User: The target is a peptidase inhibitor family I36 protein from Saccharothrix: MKAVRTALCAVFAVLALTASTASTAHASAAPEPTCAVLAPYDFECVFVGVVKGRVFLDPVAQRATTQVYLGHSLFGWQKVAEATWPRSRVQAATCGTAFNHTACLYTDFNWSERFVSLRATYDEREIGNWRFTW
The starting design is a 93-residue minibinder: HRLSDEELRAEIRRNRPAIEAVEAALRQVWLDMQAALGPRYDPNKENPGEEPYRNMRNVRRLLERVERGEASEAEREEARRKYRLLMEFIAQQ

Co-folded model of the target and the binder:
């Protein structure tokens, strides 16, 4: 019999039962995103090919801009949210909806230590994280 | 499941209203985003929403060529894949 999968565990990803292959909720460790520093203070991550997050820092004005895009294999990228945050905002969420899916980018800014941590969700499921330093 | 060429053409014909509704919805998103920019609109920059509308328009055009019997074999294979993705999207609505 072939390995069983069901939609629920696939959501779920119902997995064959051996060693840990049946670790259905394996999402405790999301795949590593594809991230890049596009320019000084301009950071981008693509999470699992379906969420793109961008972070722009303005160190002079001490503000950050976050952008979120949702991707679809048929439609490409749709920008779904953008926000600008003062330095006083340590934790921020930037969320939007497209293609019947909701993406959020959670950012933790640490201006004194010069890093920003990104965490992305797709329909309330964490799909990756990354940290940039400057 | 792979549709035969005749099954694909029949499916496209049957689902034309839904296909057109998706394109219309994406066009409306693009227009709404363009209107929200107002004076900030820059015709030399890609607007939010332009890429999904452009991609769907191209899908519709491809499916029309298949329906009319004017598509190459390579185009019919591409259309099968895109049609499946489109119907999956519609079913999730």
Where do they meet?

Advisor: The binder's three helices sit against the target's L74 to K79 stretch and the loop carrying F99 and N100. Every structure and outcome here is computed, and none is measured.

User: The first trial changes the binder's helix 1: A to R at position 25, L to F at 26 and V to N at 29. Is the complex more or less stable?

Advisor: More stable, by prediction, so all three carry forward. L26 touches only target F75, whereas the larger F26 also reaches F99. V29 grazes target Q78, while N29's amide hydrogen-bonds to it. Position 25 makes no lasting contact either way, and binder V22 loses F75. No mutation can be credited alone.

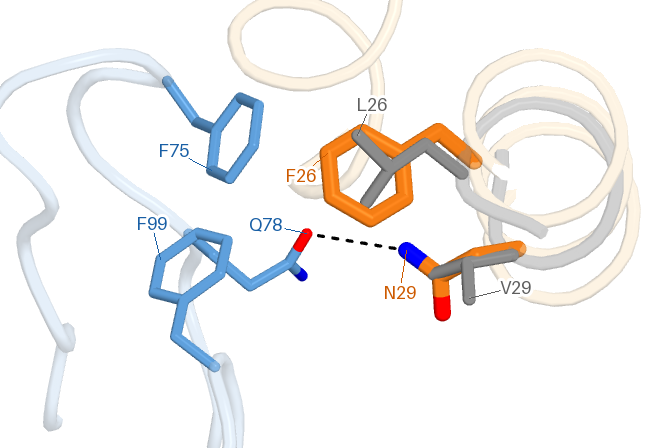
L to F at 26 and V to N at 29 near F75, Q78 and F99, with old side chains gray, new ones orange and target residues blue. Dashes in these pictures mark polar contacts in a single prediction; the text counts only contacts that most of the models share.

User: With E to K at position 51 and L to M at 86, does the binder hold on more tightly?

Advisor: Seemingly not; its predicted grip loosens, and both are dropped. In helix 2, E51 lies against target G76 and hydrogen-bonds to W77's backbone, but K51 only brushes F75. In helix 3, M86 adds target F75 to the existing L74 contact. Lost hydrogen bonds, including binder N29's to Q78, may outweigh that addition.

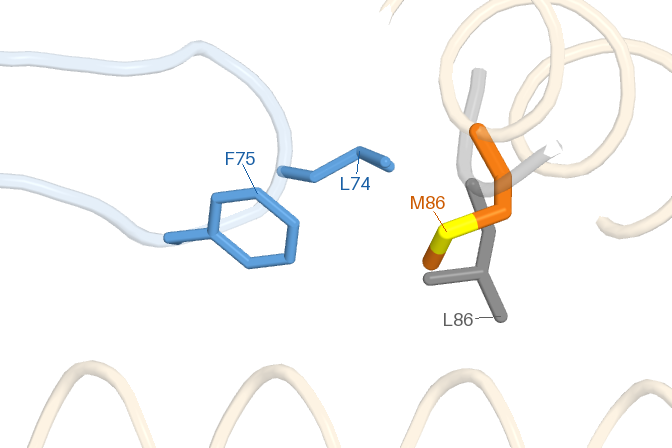
L to M at 86 beside target L74 and F75.

User: What is the net effect of N to Y at position 55 and Q to H at 92?

Advisor: A large predicted loss, so neither stays. N55 rests on target F75 and hydrogen-bonds to its backbone, while Q92 skims N100. The variant has no reliable placement. Tyrosine may be too bulky to replace that amide, though H92 could contribute.

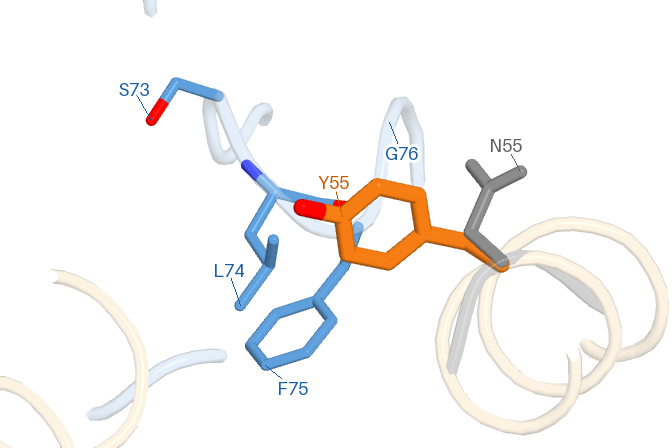
N to Y at 55, overlaid on the earlier pose, with target S73 to G76.

User: Would F to Y at position 26 make the complex more or less stable?

Advisor: Much less stable in the model, so F26 stays. Y26 still meets target F75 and F99, while binder V22 regains F75 and M33 loses Q78. These contacts hardly explain the drop; perhaps the hydroxyl is costly to bury.

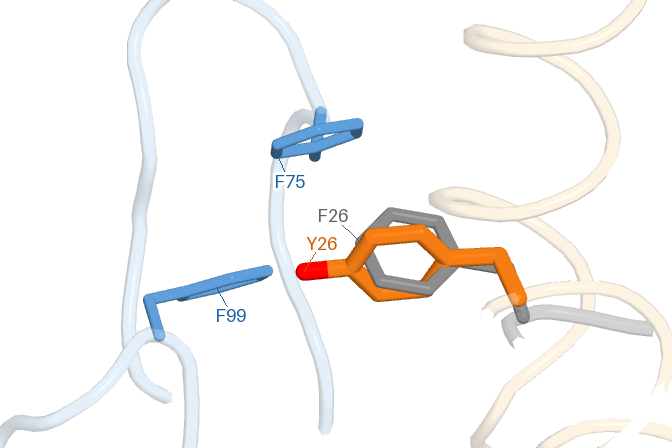
F to Y at 26 beside target F75 and F99.

User: Does P to F at position 52 give a tighter hold?

Advisor: Seemingly yes, by prediction, and it joins the best design so far. In helix 2, P52 touches target Q78 and F99. F52 keeps those and adds F75, G76 and W77, so its broad ring probably fills space that proline leaves open. Binder N29 also reaches F99, and Q93 hydrogen-bonds to F99 and N100, although L86 loses L74.

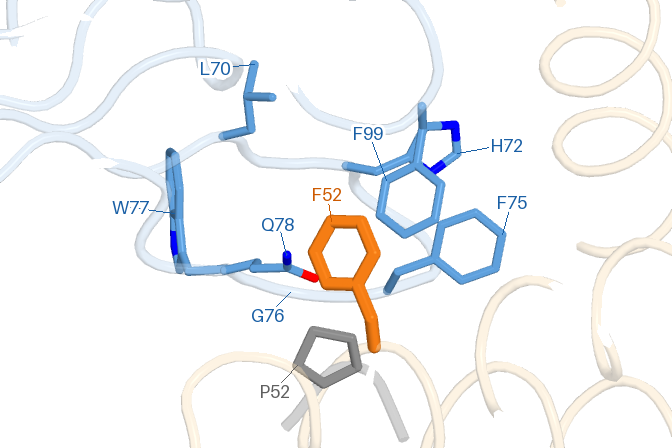
P to F at 52 among target F75 to Q78 and F99.

User: What is the net effect of L to E at position 85?

Advisor: A large computed loss, so L85 remains. From helix 3, leucine nestles against target L74, whereas glutamate scarcely reaches S73 and L74. A charge likely suits this greasy spot poorly. Binder Q93 also loses its hydrogen bond to F99.

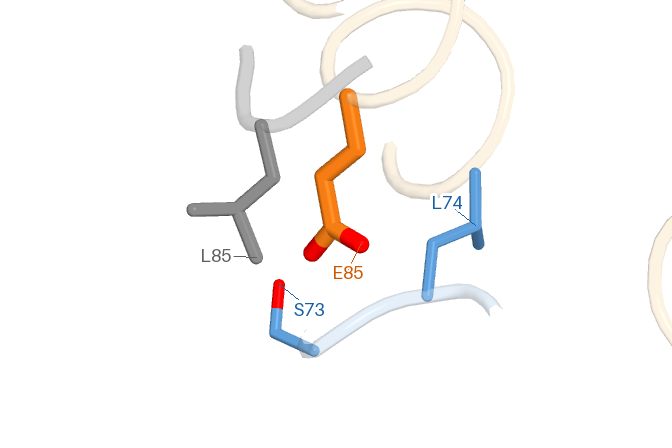
L to E at 85 beside target S73 and L74.

User: Is the complex more or less stable with F to L at position 89?

Advisor: Far less stable, as modelled, so F89 is retained. Its ring extends from helix 3 to target H72, F75 and F99. With leucine, no dependable pose emerges, suggesting that this aromatic cluster needs size and flatness as well as hydrophobicity.

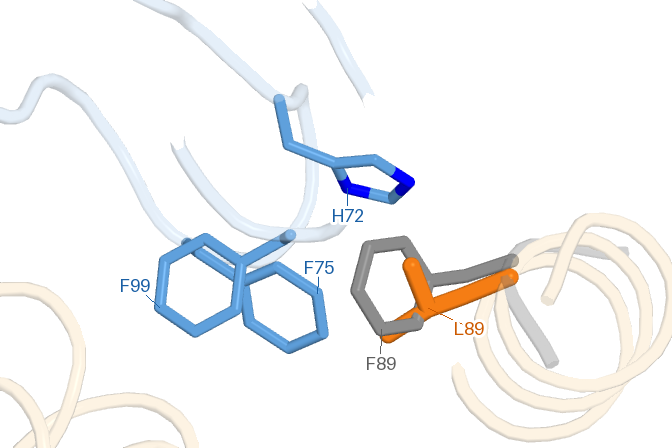
F to L at 89, overlaid on the earlier pose, with target H72, F75 and F99.

User: Do R to N at position 25, F to M at 52 and F to Q at 89 tighten the grip?

Advisor: Seemingly not; the predicted grip loosens sharply, and all are discarded. The variant cannot be placed with confidence. R25 only grazes target F99, so removing both rings from around F75 and F99 is the likelier cause.

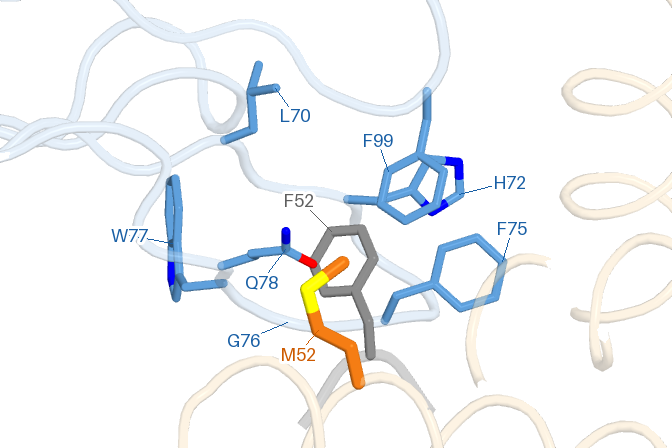
F to M at 52, overlaid on the earlier pose, with target F75 to Q78 and F99.

User: What is the net effect of F to Y at position 26, now with F52 present?

Advisor: Again a large predicted loss, and F26 stays. Y26 keeps target F99 but loses F75. Binder F52 shifts from W77 toward H72, and Q93 loses its bond to F99, although E46 gains a salt bridge with K79. The hydroxyl may unsettle the packed rings.

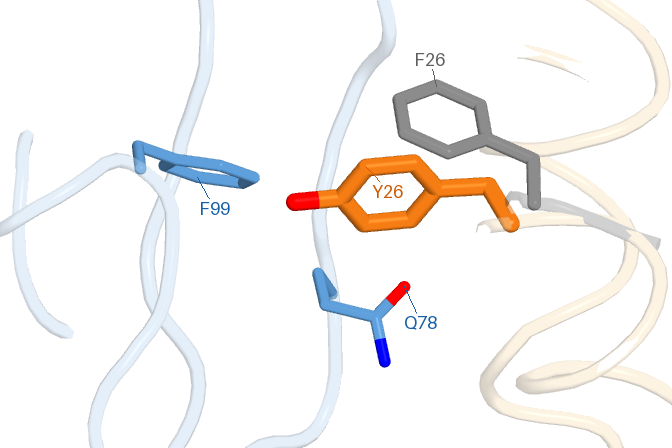
F to Y at 26, with the old binder overlaid on the new pose, near target Q78 and F99.

User: Would M to N at position 33 and Q to D at 92 make the complex more or less stable?

Advisor: More stable, by prediction, and both carry forward. Position 33, in helix 1, only brushes target Q78 either way. At helix 3's end, Q92 grazes target H101, while D92's carboxylate hydrogen-bonds to it. Binder V59 also regains L74. The new bond plausibly helps, but neither mutation is tested alone.

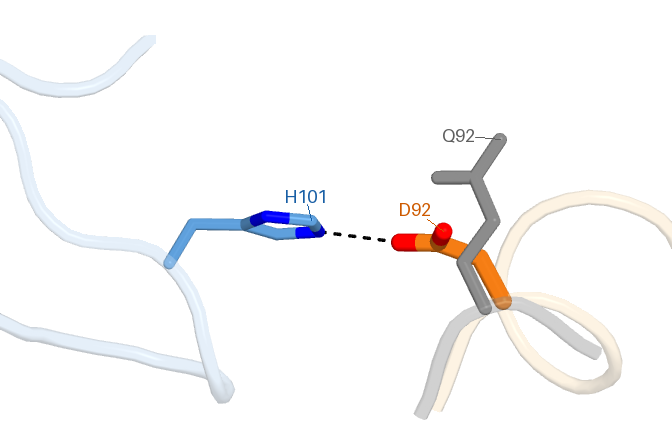
Q to D at 92 beside target H101.

User: With F to T at position 52 and N to L at 55, is the hold tighter?

Advisor: Seemingly not; the modelled hold is far weaker, with no trustworthy pose, and neither is kept. Threonine probably cannot cover target F75 to Q78 as F52 does, and leucine's side chain cannot make N55's hydrogen bond.

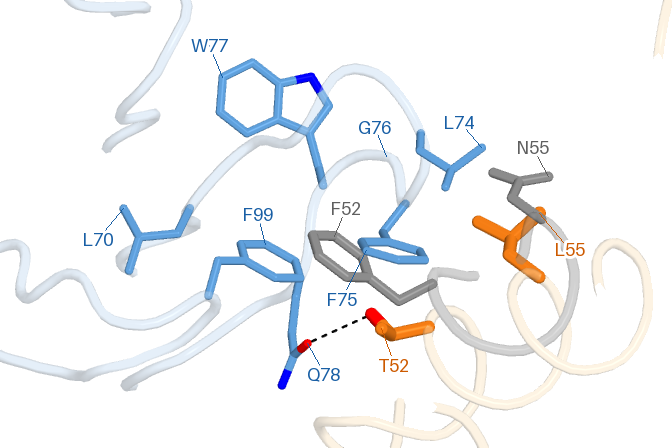
F to T at 52 and N to L at 55 with target L74 to Q78 and F99.

User: What is the net effect of F to K at position 26 and Q to V at 93?

Advisor: A large predicted loss, so both are dropped. The binder sits differently, with K26 hydrogen-bonding to target Q78 in place of F26's packing against F75 and F99. Terminal Q93 bonds to F99 and N100, whereas V93 makes no lasting contact. Either loss could matter.

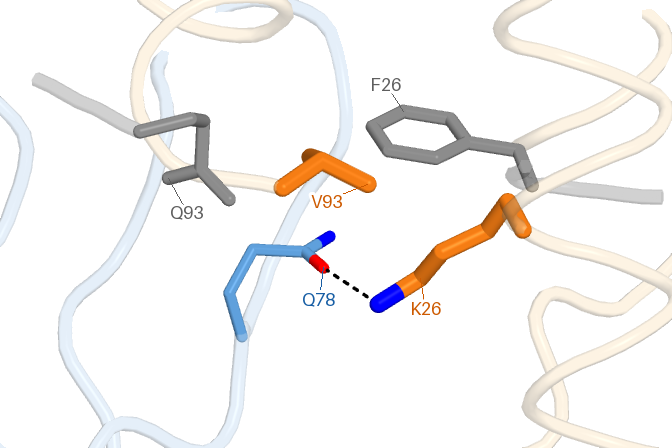
F to K at 26 and Q to V at 93, with the old binder overlaid on the new pose, and target Q78.

User: Is the complex more or less stable with F to P at position 26, E to P at 51 and N to D at 55?

Advisor: Much less stable by prediction, and none is kept. No convincing pose remains. The mutations remove a ring from target F75 and F99 and replace the residues bonding to the W77 and F75 backbones. Prolines may also distort the helices.

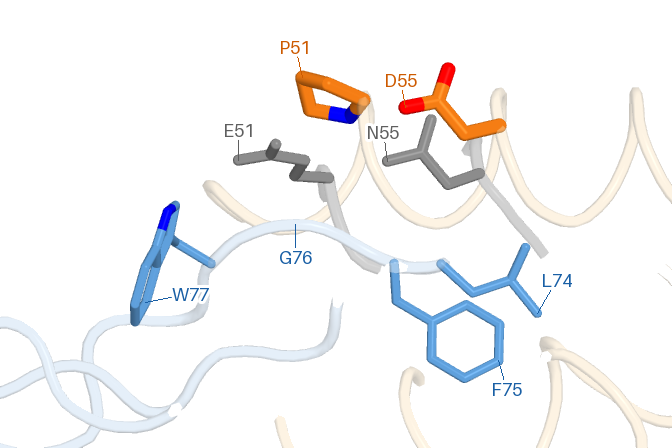
E to P at 51 and N to D at 55, overlaid on the earlier pose, with target L74 to W77.

User: Does N to M at position 29 tighten the grip?

Advisor: Seemingly not; the computed grip loosens, so N29 stays. Methionine still touches target F99 but loses the hydrogen bond to Q78, suggesting that the amide matters. Binder E51 also loses G76, while L86 regains L74.

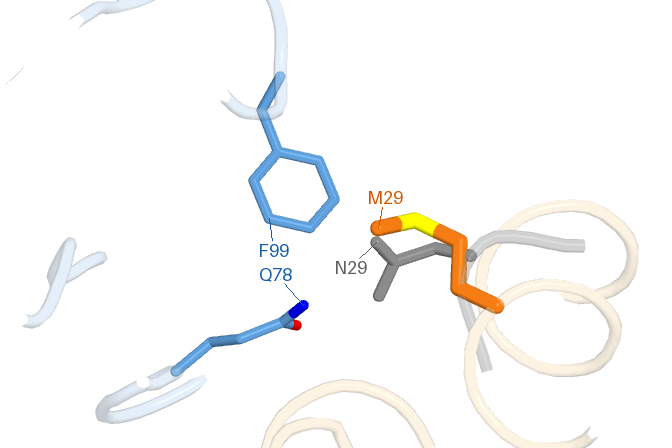
N to M at 29 beside target Q78 and F99.

User: What is the net effect of P to W at position 48?

Advisor: No clear net effect is predicted, so P48 remains. This loop proline skims target W77 to K79, while tryptophan lies along K79 to E82. Binder N47 bonds to W77's backbone, and E46 pairs with K79 but nears the like-charged E82. Repulsion may offset the added contact.

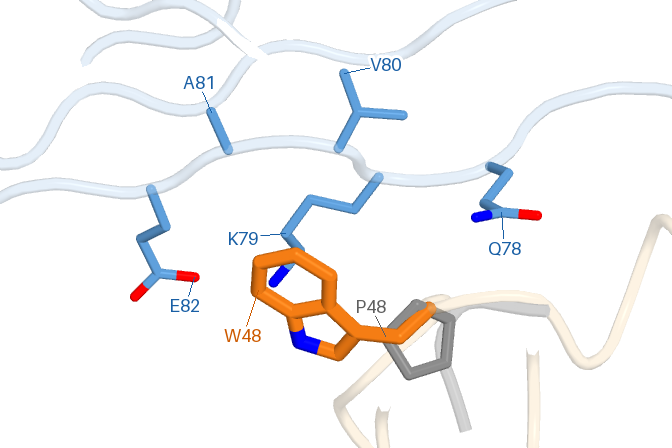
P to W at 48 along target Q78 to E82.

User: Would P to D at position 48 and F to M at 89 make the complex more or less stable?

Advisor: Far less stable in the model, so neither is adopted. D48, like proline, barely reaches the target. M89 keeps target H72 and F75 but loses F99, and binder Q93's contacts with that loop thin out. The missing ring is the likelier cause.

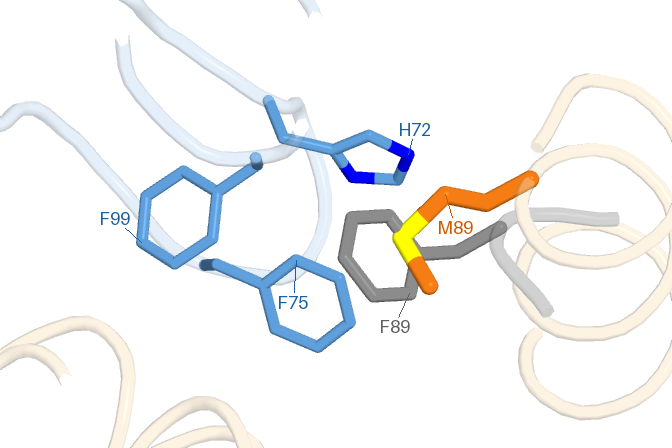
F to M at 89 beside target H72, F75 and F99.

User: Which design is best overall, and what does this target want?

Advisor: The best carries R25, F26, N29, N33, F52 and D92, and is predicted to bind far better than the start: HRLSDEELRAEIRRNRPAIEAVEARFRQNWLDNQAALGPRYDPNKENPGEEFYRNMRNVRRLLERVERGEASEAEREEARRKYRLLMEFIADQ

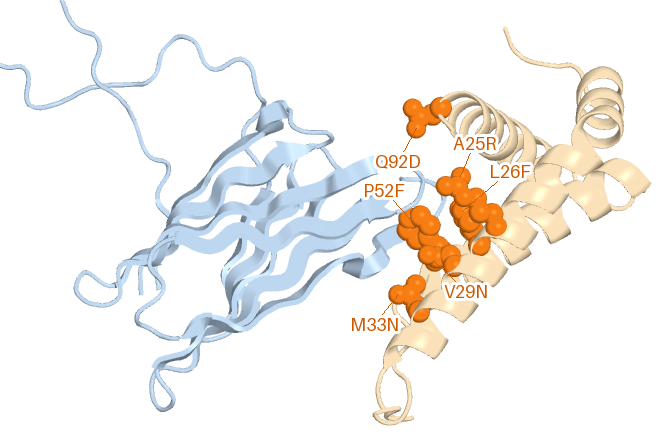
The whole final complex, target pale blue and binder pale orange, with side chains changed from the start as orange spheres.

The predictions favor phenylalanines at binder positions 26, 52 and 89, gathered around target F75 and F99. Nonpolar M56 adds to the cover on F75, while V59 and L85 meet L74.

Around that core, they favor hydrogen-bonding partners: binder N29 for target Q78, E51 and N55 for the W77 and F75 backbones, D92 for H101, and Q93 for F99 and N100. Only N29 is tested alone among these.

They disfavor a hydroxyl on the ring at 26, a charge at 85, nonaromatic replacements for the three phenylalanines, and giving up those hydrogen bonds. Extra bulk at 48 brings no predicted benefit.